Engineer: The surface at stake is a patch of helix, strand and loop on an ATPase AAA-type core domain-containing protein from Geminigeraceae, and an 83-residue minibinder covers it. These are the two starting chains.
Target sequence: MGWLTHVYEVEATMKGSREEVADAIREIIKSTKHYALMDNADSLFKRPGDKHDIKHAYLNSVVDPNALLVVGTCTSPLMKFVDDIAFTVISSGDGVTVKGLSVSRIGEGDMFKNKKNIETVLKLLSQKNEMYKASSKKVIRS
Starting binder: MKETFKEKALREAREQSKDDPEVFNYFERFFEENRELFLDVEPDDEDVYYDLYFAFRRWAKKNLKLSDEVVFKLFKKAYPEYV

The predicted pose of the binder on its target:
């Protein structure tokens, strides 16, 4: 069951401005063990095939002037398996809607690693400021 | 002085699989045959368990010809927190 998944996608709403929330997510990814910011989001287009939903998230942020995109990776400590992660942040009502996506590059099941990748960021975000606690959260894919 | 990742992982497997000691024996043998894989990891790094799963899976399929289903059940029994 769990070993069959290689993707996790969630949509969450929270308070805060688009810029503040995107910056907080960026700082979390930059400062958290095993995570890294992706230096050049255009490199997503150089990957084999168009199977990575990360490329789709990037394209949506480029065509939506109200969206901010944070892209990064989470890499396993020893064998260096890489998951690609993306967060899009869009103004929504009095706050923001955050979409989180994590996708394994190797498709042999992920033992809920992609879920852990996204939920860790959301947890740290709420710890950084209580206003960033998700007021709603919906799992889109798992 | 400090518990290594191997020592921590084996202690955890023994604790979780007291009712089925063969589960512990699989991981004990895995670590014995793969002594060098986990020398440089921090014992408290929870992300290492994903590496452990894939290393164990590869070893168990190659050396014991276990199915993915059996491998997952063994891992889940020993390390339920990481599944």
């Amino acid at each position: 069951m769990g070993w069959l998944t290689h993707v996790y996608e969630v949509e969450a709403t929270m308070k805060g401005s688009r810029e503040e929330v995107a910056d907080a997510i960026r700082e979390i990814i930059k400062s958290t063990k095993h995570y890294a910011l992706m230096d050049n989001a255009d490199s997503l287009f150089k990957r084999p095939g168009d199977k990575h939903d990360i490329k789709h998230a990037y394209l949506n942020s480029v065509v939506d002037p109200n969206a901010l995109l944070v892209v990064g990776t989470c890499t396993s400590p020893l064998m260096k398996f890489v998951d690609d992660i993306a967060f899009t942040v869009i103004s929504s009502g009095d706050g923001v809607t955050v979409k989180g996506l994590s996708v394994s590059r190797i498709g042999e099941g992920d033992m809920f690693k992609n879920k852990k990748n996204i939920e860790t960021v959301l947890k740290l975000l709420s710890q950084k400021n209580e206003m960033y606690k998700a007021s709603s959260k919906k799992v889109i894919r798992s | 002085m400090k518990e290594t990742f191997k020592e921590k992982a084996l202690r955890e497997a023994r604790e979780q699989s007291k009712d089925d000691p063969e589960v512990f024996n699989y991981f004990e043998r895995f670590f014995e045959e793969n002594r060098e894989l986990f020398l440089d990891v921090e014992p408290d790094d929870e992300d290492v368990y994903y590496d452990l799963y894939f290393a164990f899976r590869r070893w168990a399929k190659k050396n014991l010809k276990l199915s993915d289903e059996v491998v997952f059940k063994l891992f889940k029994k020993a390390y339920p927190e990481y599944v």
What does the patch look like, and how does the binder sit on it?

Analyst: The target offers two kinds of chemistry side by side. Leu78, Met79, Phe81, Met111, Phe112 and Trp3 are greasy, while Lys33, Lys113 and Lys116 carry positive charge. The binder's third helix does most of the work. Its Asp51 hydrogen-bonds to the target's Ser76 and to the backbone of Leu78 and Met79, and its Asp47 pairs with Lys116. In the loop just before, Asp45 pairs with Lys33. Binder Phe38 and Val41 rest on Leu78, and Phe72 and Phe75, on the fourth helix, meet Trp3 and Met111. All of this is modelled: the structures, and every verdict on whether a change helps, hurts or leaves binding alone, come from computation, not measurement.

Engineer: Trial 1 puts arginine in place of Glu42, in the binder's loop before helix 3. Should that replacement be avoided?

Analyst: Yes, binding is predicted to drop, so the starting design remains the running best. Glu42 only grazes the target's Lys33, and with arginine there the model no longer places the binder dependably. A likely reason is charge: arginine brings a second positive group towards a lysine.

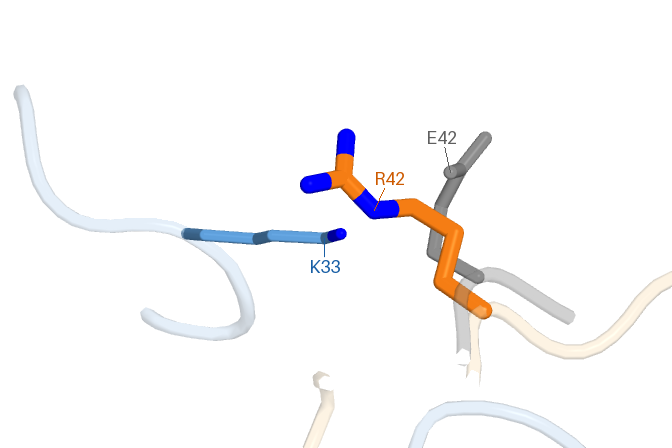
Arginine in place of the binder's Glu42, with the target's Lys33; the old side chain is gray, the new one orange and the target's residues blue. The close-ups each come from a single predicted structure, whose polar contacts are dashed; the description keeps to bonds found in a majority of the models.

Engineer: Trial 2 makes three replacements at once: asparagine in place of Asp45, leucine in place of Asp51 and tyrosine in place of Phe72. Gain, loss or neutral?

Analyst: A predicted loss, and a large one; the running best stands. Before the change, Asp45 pairs with target Lys33 and hydrogen-bonds to His34, Asp51 holds Ser76 and the backbone of Leu78 and Met79, and Phe72 lies on Trp3. Afterwards no trustworthy placement remains. Two negative charges have gone, which may matter, but the trial can't say which replacement does the damage.

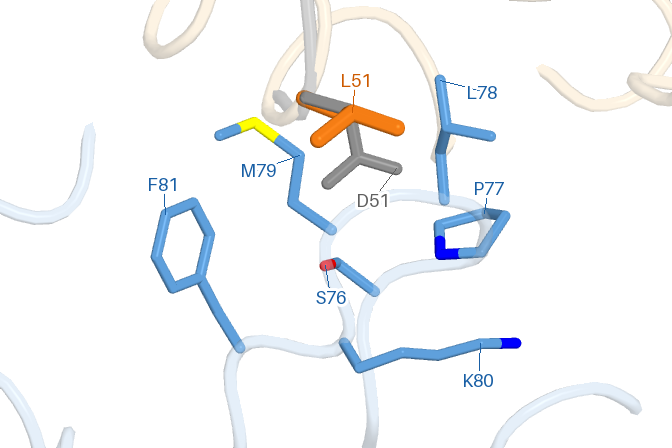
Leucine in place of the binder's Asp51, laid onto the earlier design's pose, near the target's Ser76, Leu78, Met79 and Phe81.

Engineer: Trial 3 is a single replacement in the middle of helix 3, isoleucine in place of Ala55. What does it do to the interaction with the target?

Analyst: It is predicted to tighten it, by a wide margin, and the isoleucine is carried forward in a new running best. Alanine's small side chain only brushes the target's Met79. Isoleucine rests firmly against both Leu78 and Met79. The probable reason is size: a larger greasy side chain covers more of a greasy spot.

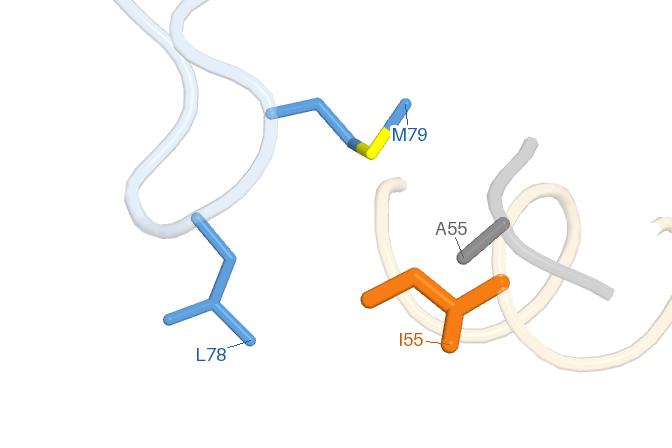
Isoleucine in place of the binder's Ala55, beside the target's Leu78 and Met79.

Engineer: Trial 4 returns to the loop, with asparagine in place of Glu42. How would you characterise the binding outcome?

Analyst: Unchanged, as far as the predictions can tell, so the running best keeps its glutamate. Both side chains make only slight contact with the target's Lys33. Asparagine is polar but uncharged, so it loses the glutamate's negative charge without adding a positive one, which probably explains why it is tolerated here.

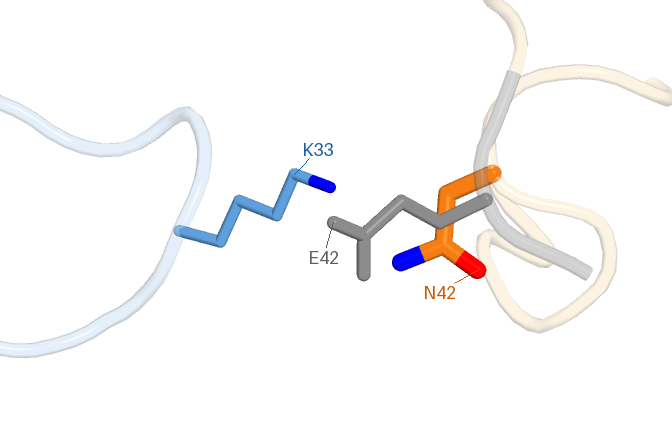
Asparagine in place of the binder's Glu42, with the target's Lys33.

Engineer: Trial 5 combines arginine in place of Glu28, alanine in place of Ile55 and valine in place of Leu64. Should this set be avoided?

Analyst: Yes, predicted binding falls far below the running best, which is kept. Positions 28 and 64 have no steady contact with the target before or after. Position 55 does: the isoleucine's hold on Leu78 and Met79 shrinks to a light touch on Met79. Tyr50 also shifts, gaining Ser76, Phe81 and Asp110 and losing Lys116. Losing the larger greasy side chain is the likeliest cause, given trial 3, though the other two replacements are not ruled out.

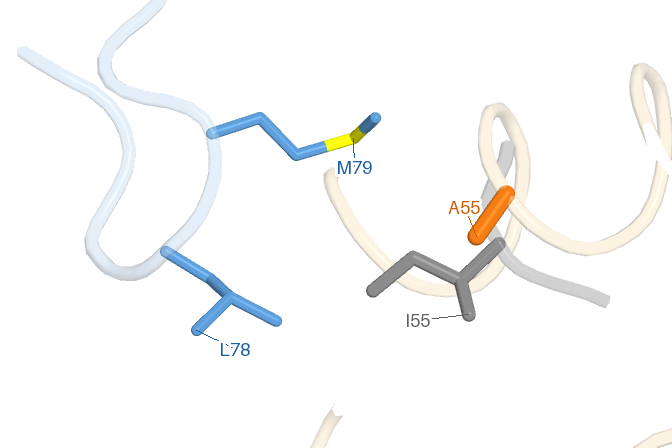
Alanine in place of the binder's Ile55, beside the target's Leu78 and Met79.

Engineer: Trial 6 moves to helix 4, with isoleucine in place of Phe72. Gain, loss or neutral?

Analyst: Neutral by prediction; the phenylalanine stays in the running best. It lies on the target's Trp3, whereas the isoleucine turns up against Met111, where the binder's Val83 joins it. One greasy contact seems to be traded for another, which may be why the balance holds.

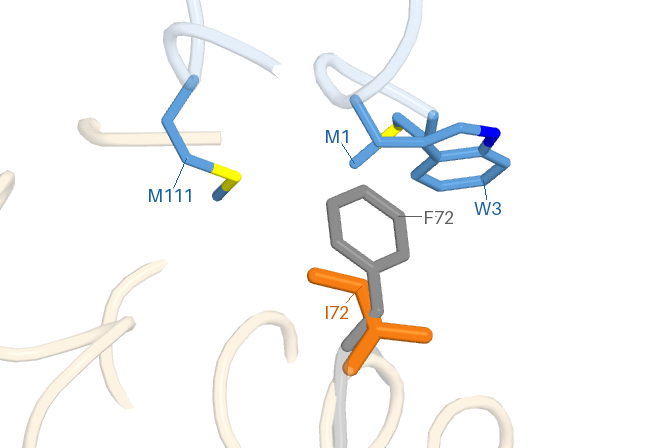
Isoleucine in place of the binder's Phe72, near the target's Met1, Trp3 and Met111.

Engineer: Trial 7 tries phenylalanine in place of Tyr82, close to the binder's tail. What does that do to the interaction?

Analyst: Nothing notable; the interaction is expected to hold, and the running best is unchanged. Either side chain makes only passing contact with the target's Met111. The replacement removes one hydroxyl group, and at a position this marginal that probably costs little.

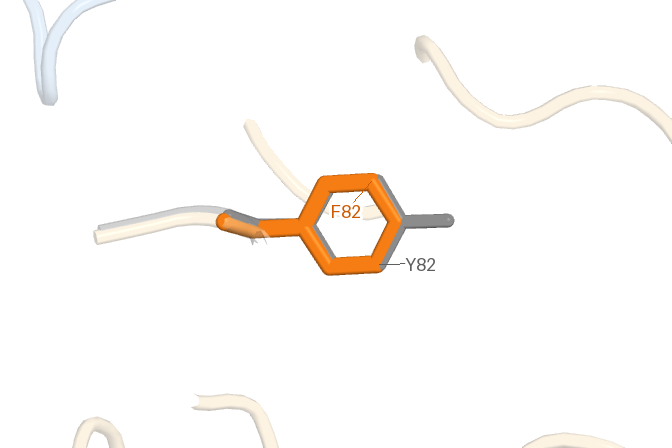
Phenylalanine in place of the binder's Tyr82, with no target residue close enough to be drawn.

Engineer: Trial 8 changes three neighbours: valine in place of Phe38, glycine in place of Val41 and alanine in place of Glu42. How does binding come out?

Analyst: Severely impaired, according to the model, and the running best stays put. Phe38 and Val41 both sit on the target's Leu78, and both lose it. The new alanine reaches Leu78 instead, Glu46 gains a salt bridge to Lys116, and Phe72 gains Phe112. Against that, Asp51 no longer packs against Ser76, and Ile55 lets go of Leu78. Less greasy bulk over Leu78 is a fair inference, but the three replacements can't be separated.

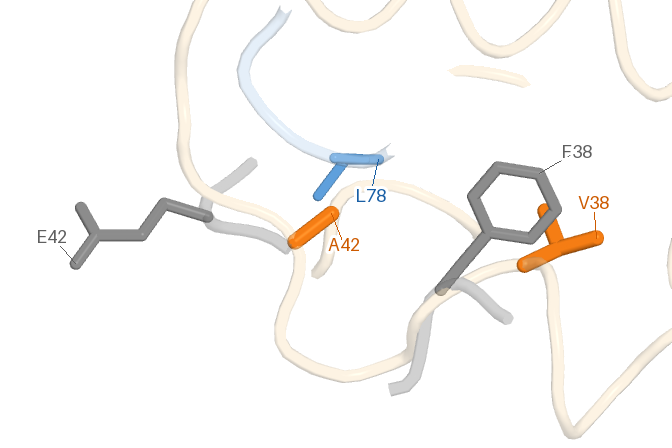
Alanine in place of Glu42 and valine in place of Phe38, with the old binder laid onto the new pose, near the target's Leu78.

Engineer: Trial 9 has isoleucine in place of Leu37, glycine in place of Asp47 and leucine in place of Phe54. Should these be avoided together?

Analyst: Yes, binding is predicted to weaken, and none of them is kept. In the running best, Asp47 pairs with target Lys113 and Lys116 and also covers His34 and Pro77. Glycine has no side chain to do this and only skims His34 and Pro77. Leucine at 54 keeps Phe81 but loses Met111, while position 37 hardly changes. The lost charge pairs are a plausible cause, though contacts shift elsewhere too and the blame stays shared.

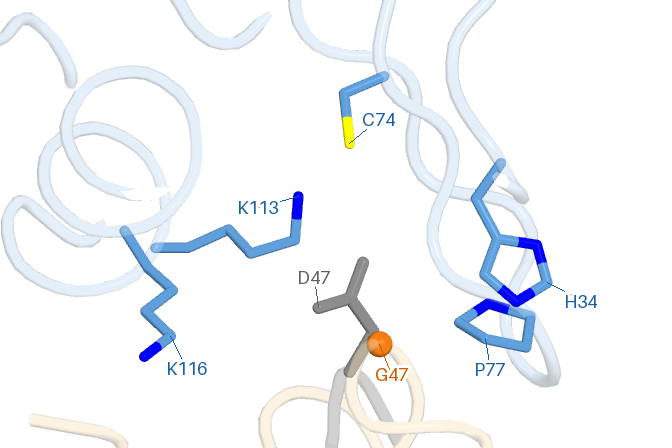
Glycine in place of the binder's Asp47, near the target's His34, Pro77, Lys113 and Lys116.

Engineer: Trial 10 brings arginine in place of Glu42 again, with methionine in place of Asp47 and glycine in place of Asp51. Gain, loss or neutral?

Analyst: Loss, and the predicted drop is large; the running best survives. The model finds no reliable placement for this variant, so there are no new contacts to read. Glycine at 51 cannot make the side-chain hydrogen bonds that Asp51 gives to the target's Ser76 and to the backbone of Leu78 and Met79. That may weigh heavily, but the arginine and methionine changed as well.

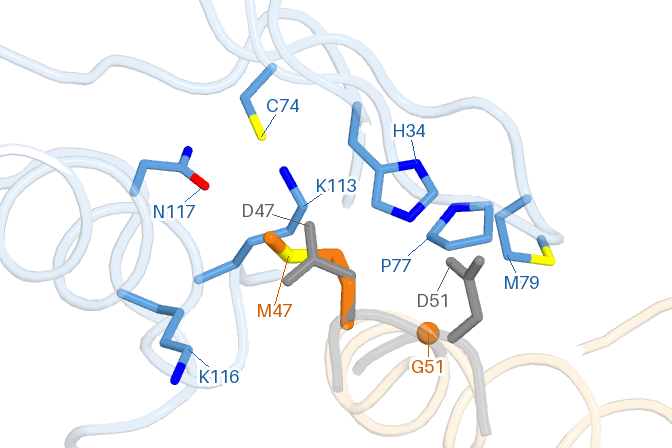
Methionine in place of Asp47 and glycine in place of Asp51, near the target's His34, Pro77, Met79, Lys113 and Lys116.

Engineer: Trial 11 uses asparagine in place of Asp47, alanine in place of Phe72 and tryptophan in place of Tyr82. What happens to the interaction?

Analyst: It is predicted to loosen, so the running best does not move. Asparagine still covers the target's His34 and Pro77 but loses the salt bridges to Lys113 and Lys116, as expected of an uncharged side chain. Glu46 picks up Lys116 in partial compensation. Alanine at 72 leaves only faint contact with Met1 and Trp3, and the tryptophan, like the tyrosine, just grazes Met111. The trial does not show which loss counts most.

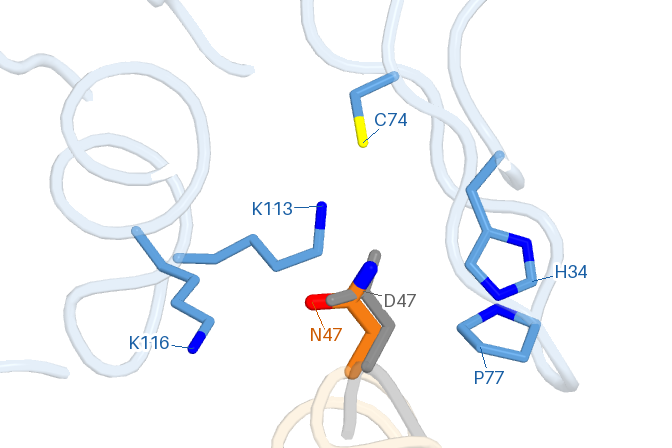
Asparagine in place of the binder's Asp47, near the target's His34, Pro77, Lys113 and Lys116.

Engineer: Trial 12 is a lone replacement on helix 3, tyrosine in place of Asp51. How would you characterise it?

Analyst: Strongly impaired binding, by prediction, and the aspartate stays in the running best. With nothing else altered, the binder loses its dependable placement on the target. Asp51 is the residue that hydrogen-bonds to Ser76 and to the backbone of Leu78 and Met79. Tyrosine is much bulkier and lacks the negative charge, so it is probably a poor stand-in.

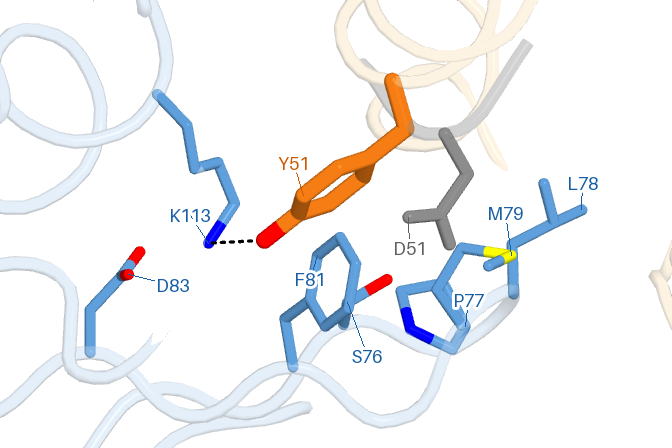
Tyrosine in place of the binder's Asp51, near the target's Ser76, Leu78, Met79 and Phe81.

Engineer: Trial 13 goes back to position 47 by itself, with phenylalanine in place of Asp47. Should that be avoided?

Analyst: No, it is predicted to improve binding, and it joins Ile55 in a new running best. The aspartate's salt bridges to target Lys113 and Lys116 go. In return, the phenylalanine spreads over His34, Tyr35, Cys74, Pro77, Lys116 and Thr120, and the binder's Glu46 takes up a salt bridge to Lys116. A broad aromatic surface in contact with so much of the target probably outweighs the lost charge.

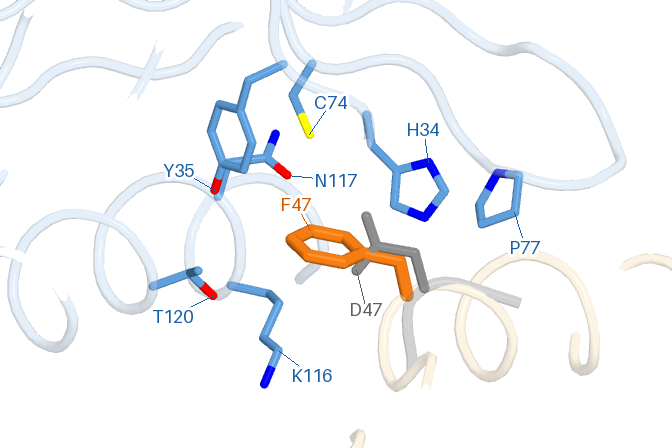
Phenylalanine in place of the binder's Asp47, among the target's His34, Tyr35, Cys74, Pro77, Lys116 and Thr120.

Engineer: Trial 14 replaces the binder's last residue, with phenylalanine in place of Val83. Gain, loss or neutral?

Analyst: Neutral, on the computed ranking, so valine remains in the running best. Valine already touches the target's Met111, and phenylalanine adds Phe112. Meanwhile the binder's Phe54 loses its contact with Phe81. The gain at the tail and the loss on helix 3 may cancel.

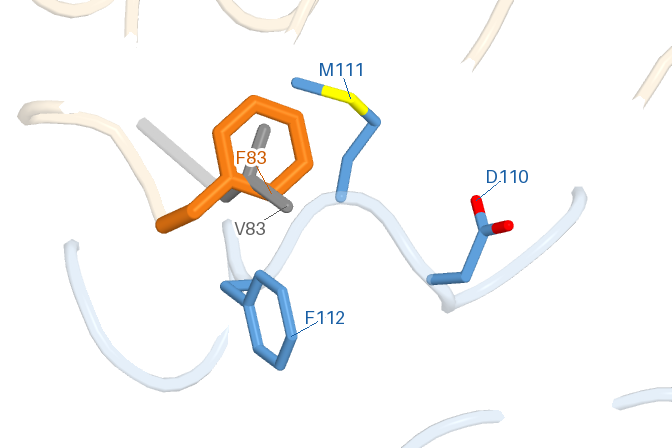
Phenylalanine in place of the binder's Val83, near the target's Asp110, Met111 and Phe112.

Engineer: Trial 15 tests position 47 once more, with isoleucine in place of Phe47. What does it do to the interaction?

Analyst: The model expects it to loosen, and Phe47 is retained in the running best. Isoleucine keeps the target's His34 and Pro77 but gives up Tyr35, Cys74, Lys116 and Thr120, and Tyr50 loses Phe112 as well. Isoleucine is greasy too, so greasiness alone does not seem to be enough; the aromatic ring's larger surface is the likelier difference.

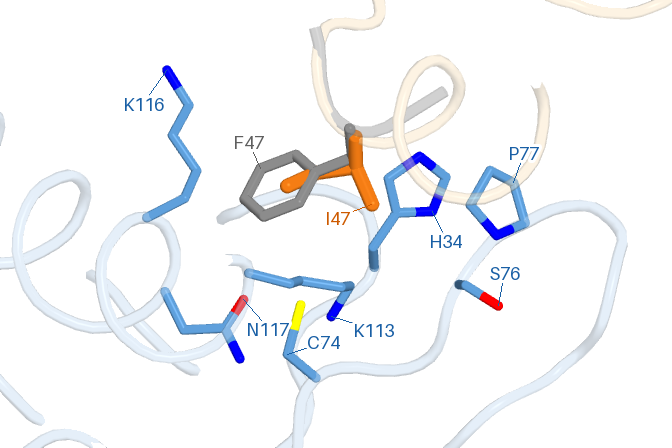
Isoleucine in place of the binder's Phe47, near the target's His34, Cys74, Pro77 and Lys116.

Engineer: Trial 16 takes one piece of trial 8 alone, valine in place of Phe38. What is the binding outcome?

Analyst: Unchanged binding is predicted, and the running best keeps Phe38. Valine merely brushes the target's Leu78, and Val41 loses that residue, but the binder's Leu37 moves onto it. Phe54 also loses Phe81. Another greasy side chain covering Leu78 may be what makes up for the smaller one. On its own, then, this replacement does not account for the heavy loss in trial 8.

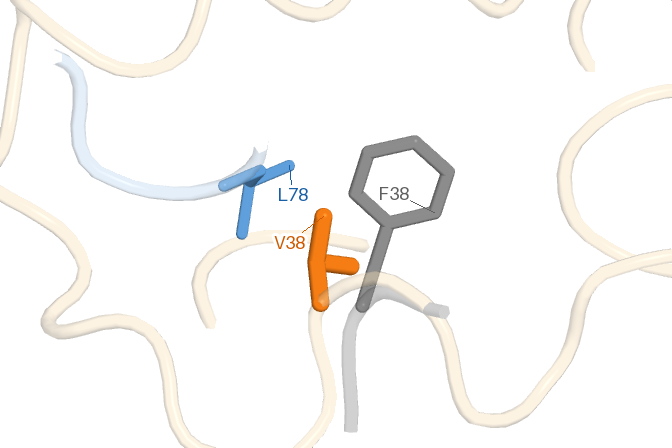
Valine in place of the binder's Phe38, near the target's Leu78.

Engineer: Trial 17 joins aspartate in place of Asn25, phenylalanine in place of Tyr53 and lysine in place of Arg57. Should the set be avoided?

Analyst: No, binding is predicted to improve, and all three enter the running best alongside Ile55 and Phe47. The contacts do not explain why. Positions 25 and 57 have no steady contact with the target before or after. Phenylalanine at 53 keeps Met111 but gives up the tyrosine's contact with Trp3, while Phe54 gains Met79. No single replacement can be credited.

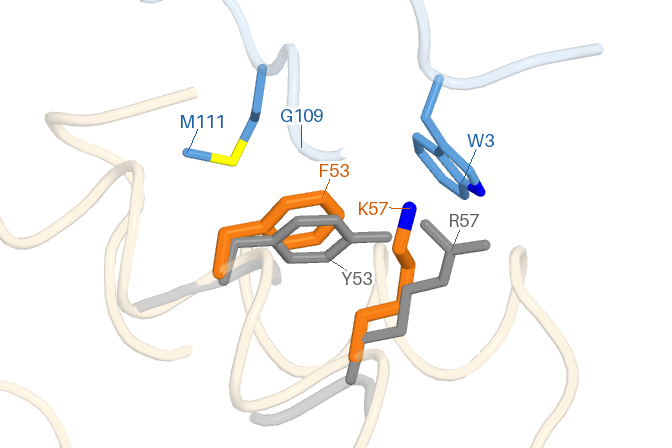
Phenylalanine in place of Tyr53 and lysine in place of Arg57, near the target's Trp3, Gly109 and Met111.

Engineer: Trial 18 isolates another earlier piece, leucine in place of Asp51. Gain, loss or neutral?

Analyst: Loss, with a large predicted drop, and Asp51 stays. Once again the binder has no dependable placement on the target. Leucine is close to aspartate in size but has no charge and cannot hydrogen-bond through its side chain, so the missing polar contacts to Ser76 and to the backbone of Leu78 and Met79 are the likely reason.

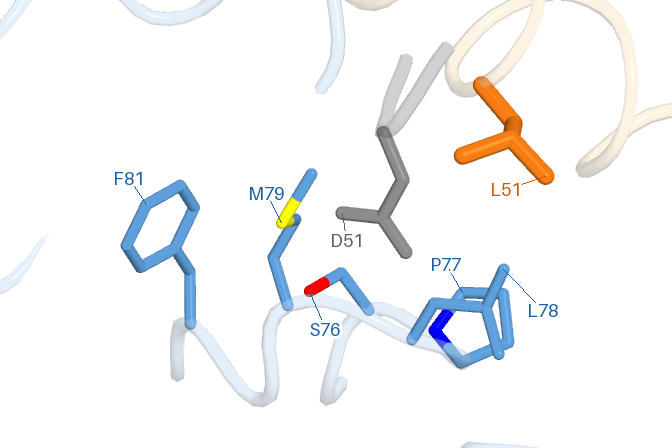
Leucine in place of the binder's Asp51, near the target's Ser76, Leu78, Met79 and Phe81.

Engineer: Which design is the overall best, then?

Analyst: The one from trial 17, predicted to be far better than the start. It carries Asp25, Phe47, Phe53, Ile55 and Lys57.
Final binder: MKETFKEKALREAREQSKDDPEVFDYFERFFEENRELFLDVEPDDEFVYYDLFFIFKRWAKKNLKLSDEVVFKLFKKAYPEYV

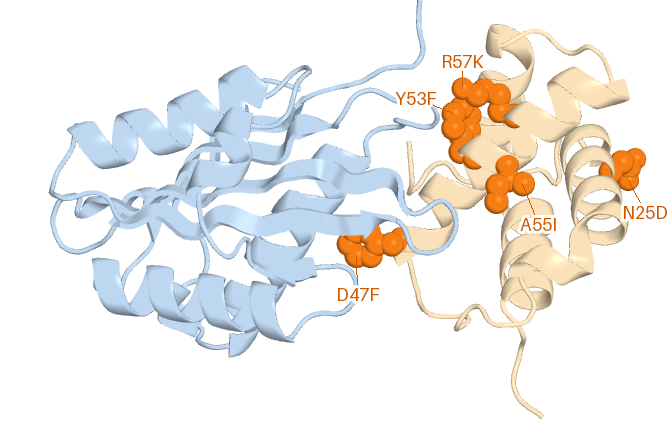
The whole final complex, with the target pale blue, the binder pale orange and the side chains that differ from the start as orange spheres.

Engineer: What does this target want from a binder?

Analyst: The predictions favor a greasy helix with one well-placed acid. That acid is Asp51, facing the target's Ser76, Leu78 and Met79. Tyrosine and leucine each fail there alone, and glycine fails in company, so keep the aspartate. Position 55 wants a larger greasy side chain against Leu78 and Met79; isoleucine far outranks alanine. Position 47 favors a broad aromatic: phenylalanine beats both aspartate and isoleucine, while glycine, asparagine and methionine appear only in losing combinations.

Near the target's lysines, avoid adding positive charge: arginine at 42 does poorly, though asparagine is tolerated. Asp45 and Glu46 pair with Lys33 and Lys116 in the final model, but neither has been tested alone, so keeping them is a cautious choice. Positions 38, 72, 82 and 83 each accept at least one greasy replacement without a predicted change, so they leave some freedom. Even so, avoid stripping several contacts around Leu78 at once, since the combined change at 38, 41 and 42 is costly.